Designing a nanobody against a spider retrotransposon Pol polyprotein

The chemical problem at this site was to cover a nonpolar patch of helix while also satisfying the charged side chains beside it and the exposed backbone of nearby loops. The target was the retrovirus-related Pol polyprotein from transposon TNT 1-94 of Araneus ventricosus, possibly just one domain of it. All the structures and binding outcomes here came from computation, and none was measured.

Target sequence: MAESQARIETLSKSNFETWKLQMEAVLIKNDRFKYLSEVAPPPEPKEAYDSWKIEDSRTKADLILCIQPSELKLVKNCLTAKDMWEKLESTYQSKGPARKANLLKSLLQLKMETGSE

Starting nanobody: DVQLVESGGGLVQPGGSLRLSCAYSGSFDILVIMDWYRQAPGKERELVAGIPLFEEDPADSTNYADSVKGRFTISRDSAKNTVYLQMNSLKPEDTAVYYCNAFGNGDGYARTYWGQGTQVTVSS

Predicted starting complex, target first:
């Protein structure tokens, strides 16, 4: 029986902070963390570019492996792992959840004040 | 769950050829990479070749172990859910159990999968 050995929860709209920590750990373990920030080398010399391209493709694969299918359209056209990582950070690390929670809390407090006499 | 079934192994003379197949099936959302590994008796399992499944044109992202470059070719047929390893100019040191290994996700989790292997024996 072939066993599934690793269970990494895929990225959704609600788990970015935890997902990012797990994803960074996976990439560090796979020695691919640097491809999240490396600029693509020039096409020459060909050997260096080909080696980088293989690792960049595998880094993109690691990211895609850990992204829920409904979120994949965000990254499907990214050319490099660096571009993909930047897109993910800009989309999910934004300030919205904390601000939305604070606004909802304020609205609920206003409702309670007007509802009690 | 995902199943991987290797086939195409067998006994072949030095200089001969074999084509291994890895058919994948079951429930998954996406498979992203398929790798072939091999393990000779008393040795550690080693990567032989890999192909990304998520890219439209994987040609410049396939990779090979140095010991098989120029002799082995990995390819895929997405319509048949199958990845192939064409092995030419086989040598006795290519004798091993060959395993396919897939990386993918399903039901909210990333997973890896292994086939049960197919024996390749290169001997006169």
């Amino acid at each position: 029986m072939a066993e599934s050995q690793a269970r990494i929860e895929t990225l959704s709209k609600s788990n970015f902070e935890t997902w990012k920590l797990q994803m960074e750990a996976v990439l560090i373990k796979n020695d691919r963390f640097k491809y999240l920030s490396e600029v693509a080398p020039p096409p020459e010399p060909k050997e260096a570019y080909d080696s980088w391209k293989i690792e960049d493709s595998r880094t993109k694969a690691d990211l895609i492996l850990c992204i829920q299918p409904s979120e994949l359209k965000l990254v499907k056209n990214c050319l490099t792992a660096k571009d993909m990582w930047e897109k993910l950070e800009s989309t999910y690390q934004s300030k919205g959840p904390a601000r939305k929670a604070n606004l909802l809390k304020s609205l609920l407090q206003l409702k309670m004040e007007t509802g009690s006499e | 769950d995902v199943q991987l079934v290797e086939s195409g192994g067998g006994l072949v003379q030095p200089g001969g050829s074999l084509r291994l197949s890895c058919a994948y099936s079951g429930s998954f959302d996406i498979l992203v990479i398929m790798d072939w590994y091999r393990q000779a008796p008393g040795k550690e399992r080693e990567l032989v070749a890999g192909i990304p499944l998520f890219e439209e044109d994987p040609a410049d992202s396939t990779n090979y172990a140095d010991s098989v470059k120029g002799r082995f070719t990995i390819s895929r047929d997405s319509a048949k859910n199958t990845v192939y390893l064409q092995m030419n100019s086989l040598k006795p040191e290519d004798t091993a159990v060959y395993y396919c290994n897939a990386f993918g996700n399903g039901d909210g989790y990333a997973r890896t999968y292994w086939g049960q292997g197919t024996q390749v024996t290169v001997s006169s």

Numbering runs sequentially along each chain, without an antibody scheme. Edits always refer to the binder.

In the starting model, the binder's CDR1 and CDR2 lay against a target helix carrying S57, R58, K60, A61, I64 and L65. CDR3 reached from target L65 across to the loop running from R7 to T10. A script chose the edits, and each trial was compared with the parent sequence, meaning the best design up to that point.

Trial 1 was D35→K/A110→V. D35, in CDR1, formed a salt bridge with target R58, while A110, in CDR3, rested against target L65 and shared a backbone hydrogen bond with I8. Predicted affinity turned out far lower, and the variant could not be placed reliably on the target. Lysine may have been repelled by R58, and valine may have crowded L65, but the two effects could not be separated.

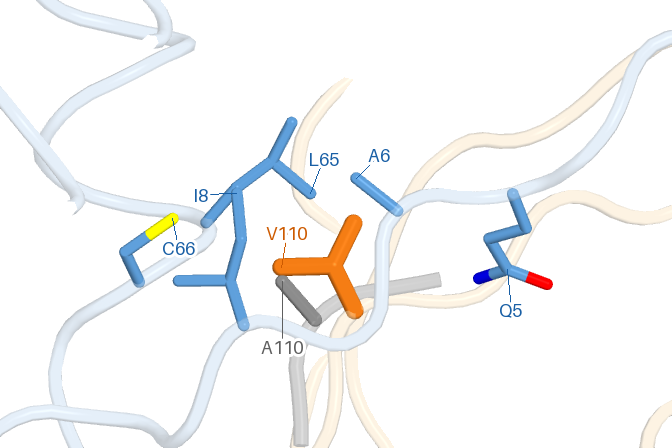
Binder edit A110→V near target A6, I8 and L65, with the old side chain gray, the new one orange and target residues blue. Throughout, dashed lines are the polar contacts of just the one model drawn; the text goes by what most predictions agree on, which may be fewer bonds.

Trial 2 was N105→W/R111→S, both in CDR3. N105 touched target T10 and hydrogen-bonded to the backbone of L65 and I67, whereas R111 only brushed A6 and L65. This variant showed much poorer predicted binding, with no dependable model of the complex. Tryptophan is bulky and lacks asparagine's amide, making it the likelier cause, though this pair alone could not establish that.

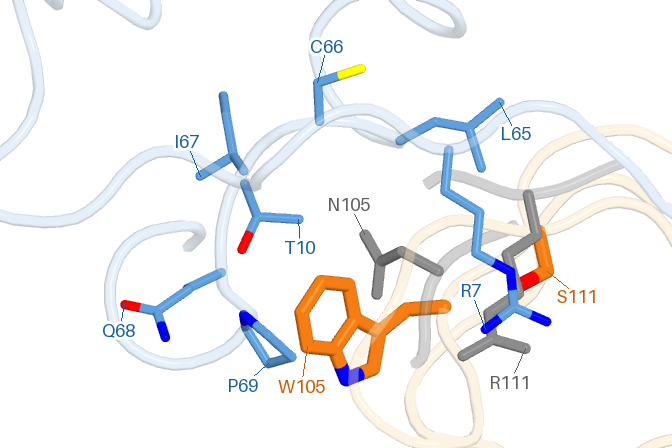
N105→W/R111→S with target R7, T10, L65, I67 and P69.

Trial 3 combined D35→S/G50→R/N105→D. D35 paired with target R58, G50 in CDR2 grazed that same arginine, and N105 bonded to target backbone. Predicted binding was far down against the parent sequence, again without a trustworthy pose. Each edit offered a possible reason: serine gave up the salt bridge, arginine brought positive charge toward R58, and aspartate could not donate hydrogen bonds to backbone carbonyls.

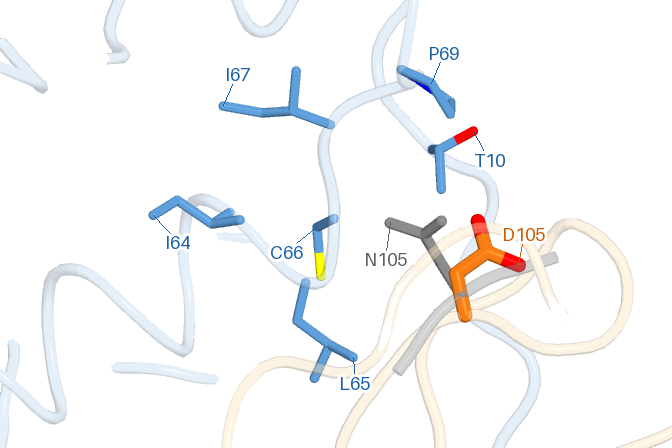
N105→D, overlaid on the earlier design's pose, near target T10, I64, L65 and I67.

Trial 4 tested I30→M/R111→S. I30, in CDR1, lightly touched target I64 and L72, and R111 skimmed A6 and L65. Computed affinity came out about the same, so the parent sequence stayed. M30 settled against target L72, S111 made glancing contact with Q5, R7 and L65, and binder N105 lost touch with target T10. Since serine was tolerated here, tryptophan looked more clearly responsible for the result of trial 2.

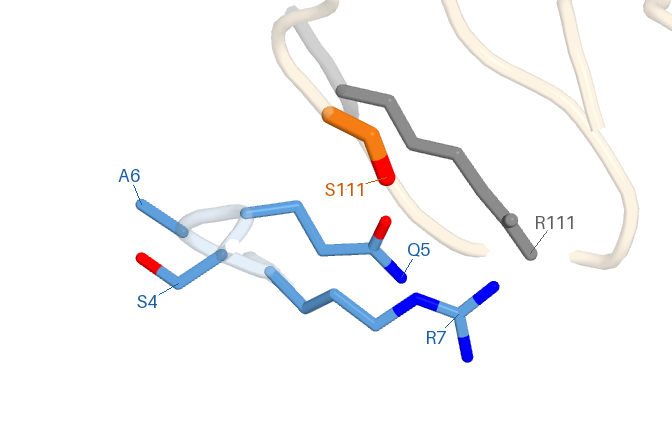
R111→S beside target S4, Q5, A6 and R7.

Trial 5 was A110→L alone, replacing the small residue that sat against target L65 and bonded through its backbone to I8. The variant showed far poorer predicted binding and yielded no reliable pose. Leucine might seem a natural partner for L65, but with the binder's backbone held so close to the target loop, there was probably little room beyond a methyl group. The same crowding could have affected valine in trial 1.

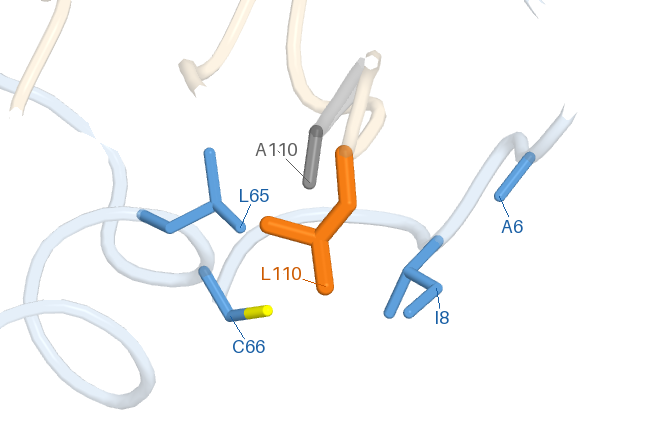
A110→L, overlaid on the earlier design's pose, among target A6, I8, L65 and C66.

Trial 6 made the edit F103→Q in CDR3, where the phenyl ring lay against target L65. Predicted binding went up, and this became the parent sequence. Q103 still contacted L65, while binder I33 eased away from target A61. The contacts did not explain the gain. Possibly glutamine's methylenes covered L65 well enough, and its polar tip suited the surroundings better than a ring.

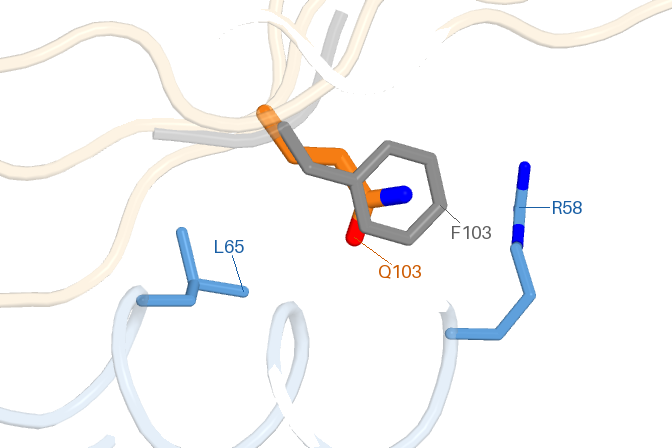
F103→Q next to target R58 and L65.

Trial 7 was D29→E, lengthening a CDR1 residue that leaned on target P69. Predicted affinity was essentially unchanged, and the edit was not kept. E29 touched P69 too. Binder N105 added contact with target P69 and a hydrogen bond to the I64 backbone, while binder Y109 lost contact with target R7. Proline offers no charge to pair with, which may be why either acid served.

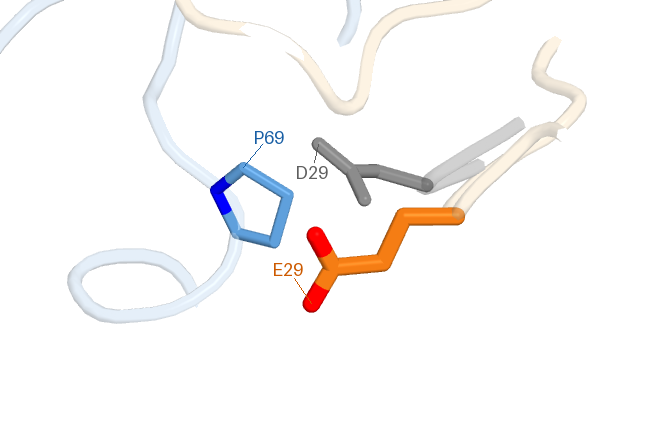
D29→E beside target P69.

Trial 8 paired I30→T/R111→E. I30 skimmed target I64 and L72, and in the current parent sequence R111 sat near the like charge of target R7. The variant showed better predicted binding, and both edits were carried forward. Neither new residue held a consistent target contact. Binder F54 gained target S57, and N105 traded T10 for P69 and a hydrogen bond to the I64 backbone. Binder D29 left P69, and A110 lost its backbone bond to target I8.

Replacing repulsion near R7 with a favorable charge was a plausible reason. However, the neutral serine in trial 4 had brought no gain, and position 30 changed both times, so neither edit could take the credit alone.

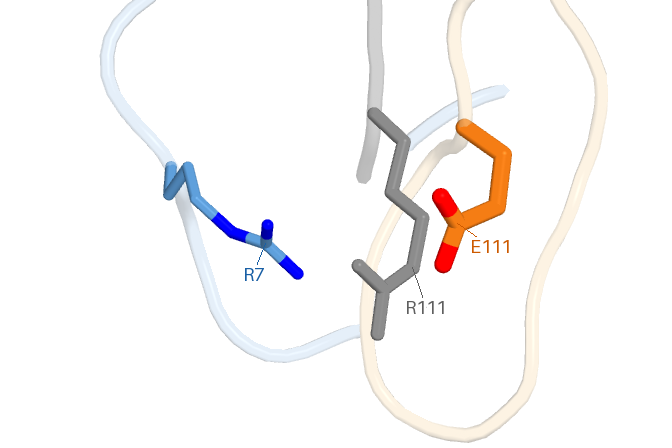
R111→E near target R7.

Trial 9 tried T112→I, at a CDR3 position with no consistent target contact. Predicted binding was flat against the parent sequence, which was retained. I112 reached target Q5, while binder F54 lost contact with target S57. A new contact at the edge of the site apparently added little.

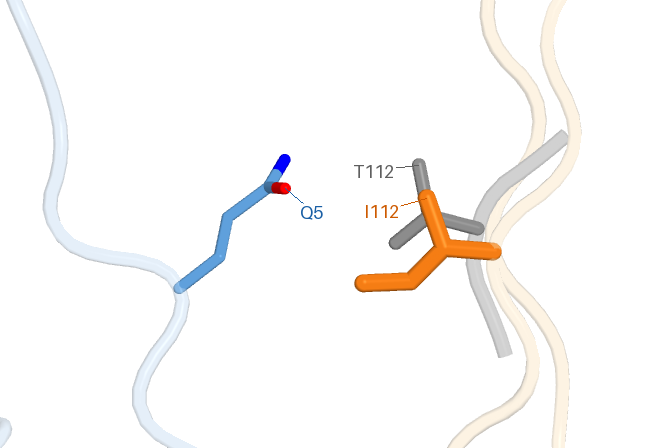
T112→I beside target Q5.

Trial 10 was N105→Q. The asparagine hydrogen-bonded to the backbone of target I64 and I67 and lay against P69. Predicted affinity turned out lower. Q105 kept those interactions, added a bond to the L65 backbone and touched T10 and L65. Binder A110 also regained its bond to target I8, and E111 formed a salt bridge with R7. These richer contacts did not account for the loss, although the longer, more flexible side chain may have been costlier to hold in place.

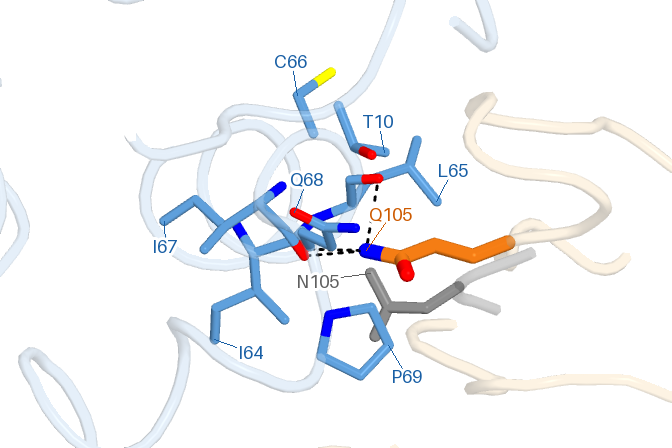
N105→Q among target T10, I64, L65, I67 and P69.

Trial 11 combined T30→R/E56→D/T112→I, one edit in each CDR, at positions that had no lasting contact with the target. The variant showed about the same predicted binding and was set aside. R30 reached target P69 and I112 reached Q5, while D56 remained unengaged and binder F54 lost target S57. As in trial 9, extra peripheral contact brought no evident benefit.

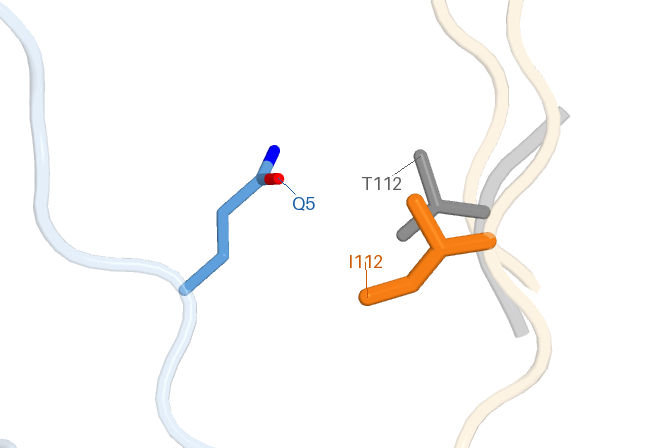
T112→I, one of this trial's edits, with target Q5.

Trial 12 was F54→N/E111→D. F54, in CDR2, spread its ring over target S57, K60, A61 and I64, while E111 had no regular partner. Predicted binding fell far below that of the parent sequence. The binder shifted, N54 retained only target I64, and binder E55 lost its hydrogen bond to S57. D111 did form a salt bridge with target R7. Losing the ring's broad cover of the helix probably outweighed that, though this trial did not isolate either edit.

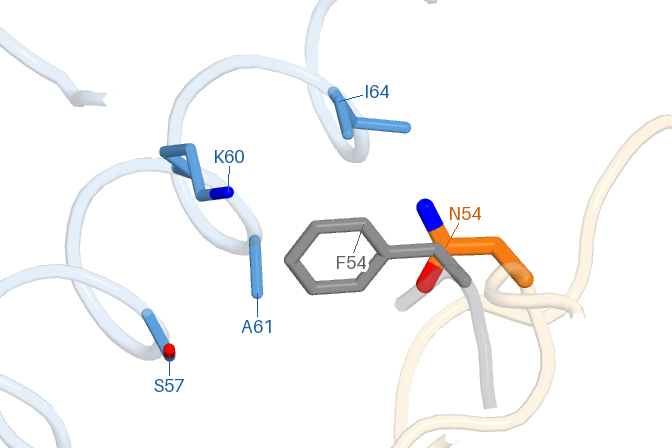
F54→N against target S57, K60, A61 and I64.

Trial 13 tested P52→A/E55→L in CDR2. P52 grazed target S57, and E55 hydrogen-bonded to S57 and formed a salt bridge with K60. Computed affinity came out lower. The pose moved, leaving A52 just touching target A61 and L55 only brushing S57, K60 and I64. Leucine could make neither of glutamate's polar interactions, a likely cost, and removing proline may also have loosened the loop.

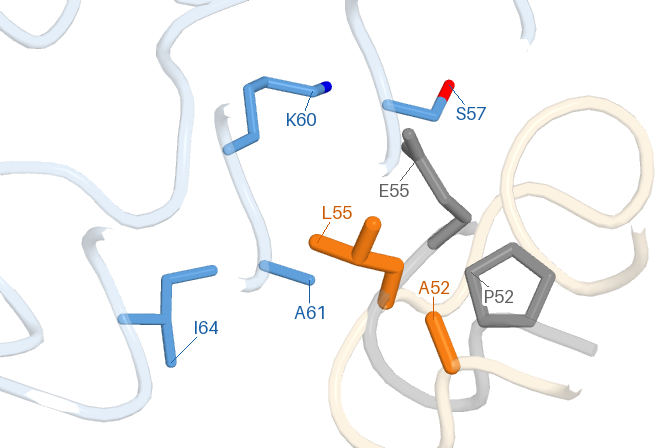
P52→A/E55→L with target S57, K60, A61 and I64.

Trial 14 was Y109→F, removing the hydroxyl from a CDR3 ring that lay along target R7, I8 and E9. The variant showed poorer predicted binding. F109 touched the same residues, and the only other contact change was binder F54 leaving target S57, which also happened in neutral trials. The contacts therefore gave no clear explanation, though a hydroxyl may suit this charged loop better than a bare ring edge.

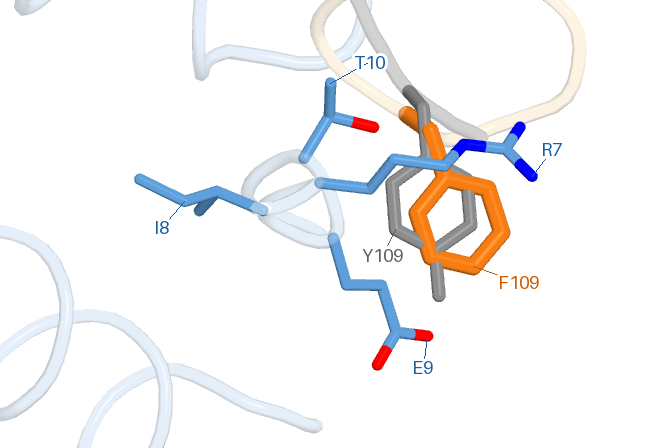
Y109→F along target R7, I8, E9 and T10.

Trial 15 made the single edit F54→V, at the ring covering target S57, K60, A61 and I64. Predicted binding was down sharply against the parent sequence. V54 scarcely reached I64, the binder shifted, and E55 again lost its hydrogen bond to target S57. Together with trial 12, this suggested that the position needed a large, flat side chain, since neither a smaller polar residue nor a smaller nonpolar one held the arrangement.

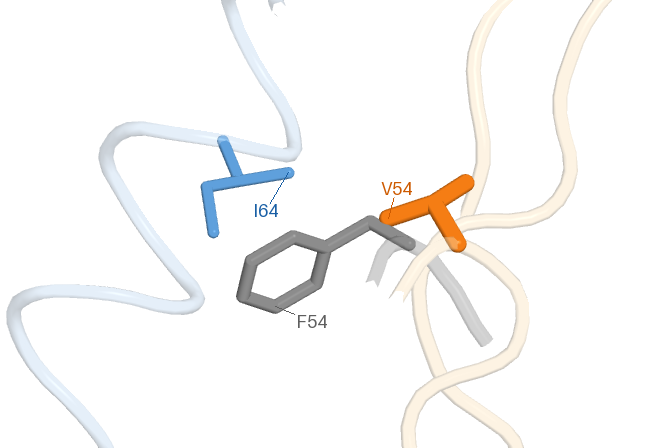
F54→V near target I64, with the old binder overlaid on the new pose.

Trial 16 combined T30→R/I33→V/T112→I. T30 and T112 had no persistent target contacts, and I33, in CDR1, lightly touched target R58 and A61. Predicted affinity turned out higher, and all three edits entered the parent sequence. R30 lay against target P69, V33 just brushed A61, and I112 had no stable partner.

Trial 11 had included the same edits at 30 and 112 without benefit, which pointed toward I33→V, perhaps because the smaller residue let the loop sit more comfortably. That remained an inference, since trial 11 also carried E56→D and valine was never tested alone.

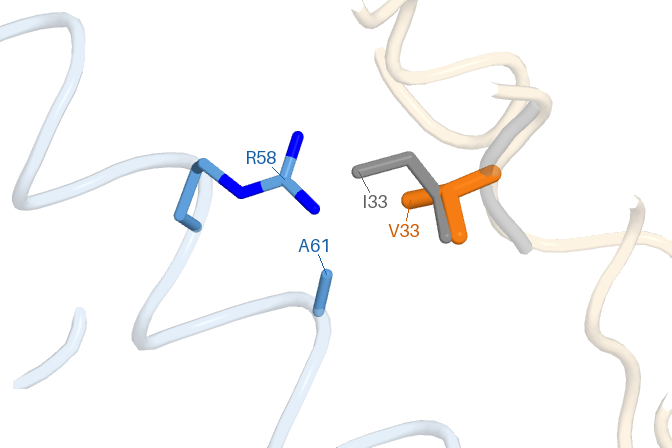
I33→V near target R58 and A61.

Trial 17 was E55→D, shortening the acid that bonded to target S57 and paired with K60. The variant showed far poorer predicted binding. D55 only grazed those residues and made neither interaction, and new contacts from binder D60 to target K53 and from binder D107 to target T10 did not compensate. The charge was unchanged, so the missing methylene most likely left it out of reach.

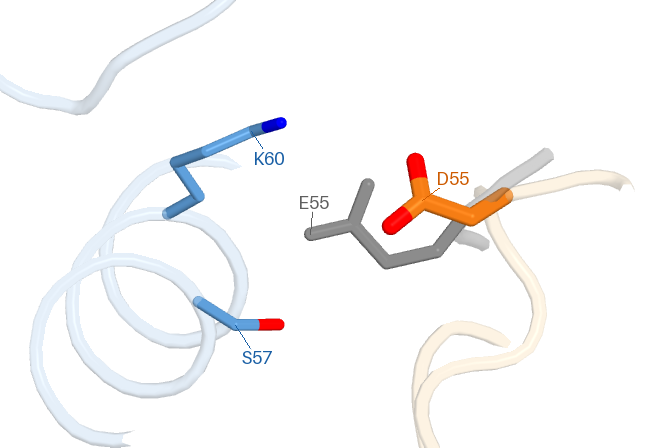
E55→D facing target S57 and K60.

Trial 18 was P52→A/N105→I/G106→A. P52 skimmed target S57, and G106 skimmed T10 and P69. N105 bonded to the backbone of target I64 and I67 and contacted P69 and L72. Predicted binding dropped far below that of the parent sequence. A52 still grazed S57, I105 lay against L65 without the hydrogen bonds, and A106 lost regular contact. Binder G108 also lost its backbone-to-backbone bond with target T10, and Y109 came away from I8 and E9. Losing the amide probably helped unseat CDR3, although either alanine could have contributed.

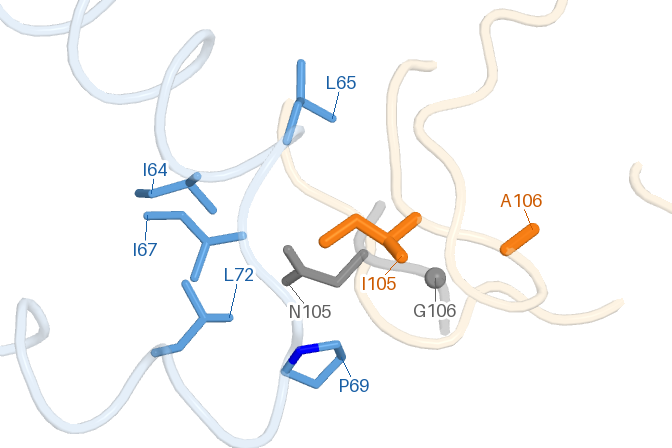
N105→I/G106→A with target I64, L65, I67, P69 and L72.

The best design overall came from trial 16 and differed from the start by I30→R/I33→V/F103→Q/R111→E/T112→I. It was predicted to bind far better than the starting nanobody, with a confidently modelled interface.

Final sequence: DVQLVESGGGLVQPGGSLRLSCAYSGSFDRLVVMDWYRQAPGKERELVAGIPLFEEDPADSTNYADSVKGRFTISRDSAKNTVYLQMNSLKPEDTAVYYCNAQGNGDGYAEIYWGQGTQVTVSS

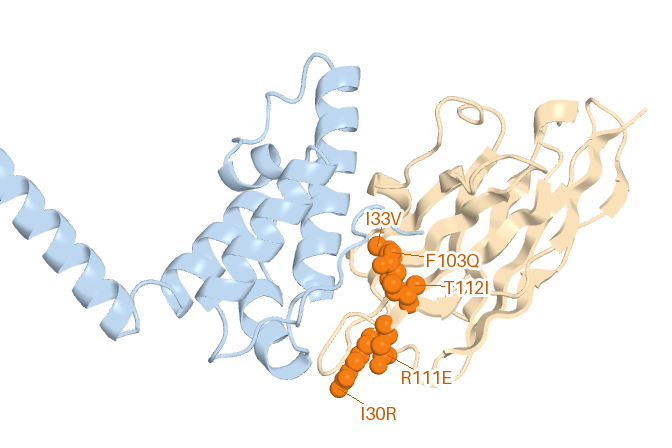
The final complex, with the target pale blue, the binder pale orange and side chains that differ from the start shown as orange spheres.

Along the target helix, the predictions favored a broad aromatic residue at binder position 54, covering K60, A61 and I64, and a glutamate at 55 long enough to reach S57 and K60. Binder V32 lay against target A61, I64 and L65, and binder D35 and N63 engaged target R58 through a salt bridge and a hydrogen bond. V32 and N63 were never edited, and D35 only in combinations, so their individual importance was less certain.

In CDR3, the predictions favored asparagine at 105 for the target backbone at I64 and I67, tyrosine at 109 along R7 to E9, and a small alanine at 110 against L65, with binder G108 bonding to the T10 backbone. Glutamine was preferred to phenylalanine at 103. Valine at 33 and glutamate at 111 arrived in favorable combinations, while positions 29, 30 and 112 appeared tolerant.

The changes to avoid, by these predictions, were shrinking 54, shortening 55, enlarging 110, replacing N105, removing the Y109 hydroxyl and probably bringing positive charge near target R58. Side chains of the right size and reach counted for more in these models than added contacts did.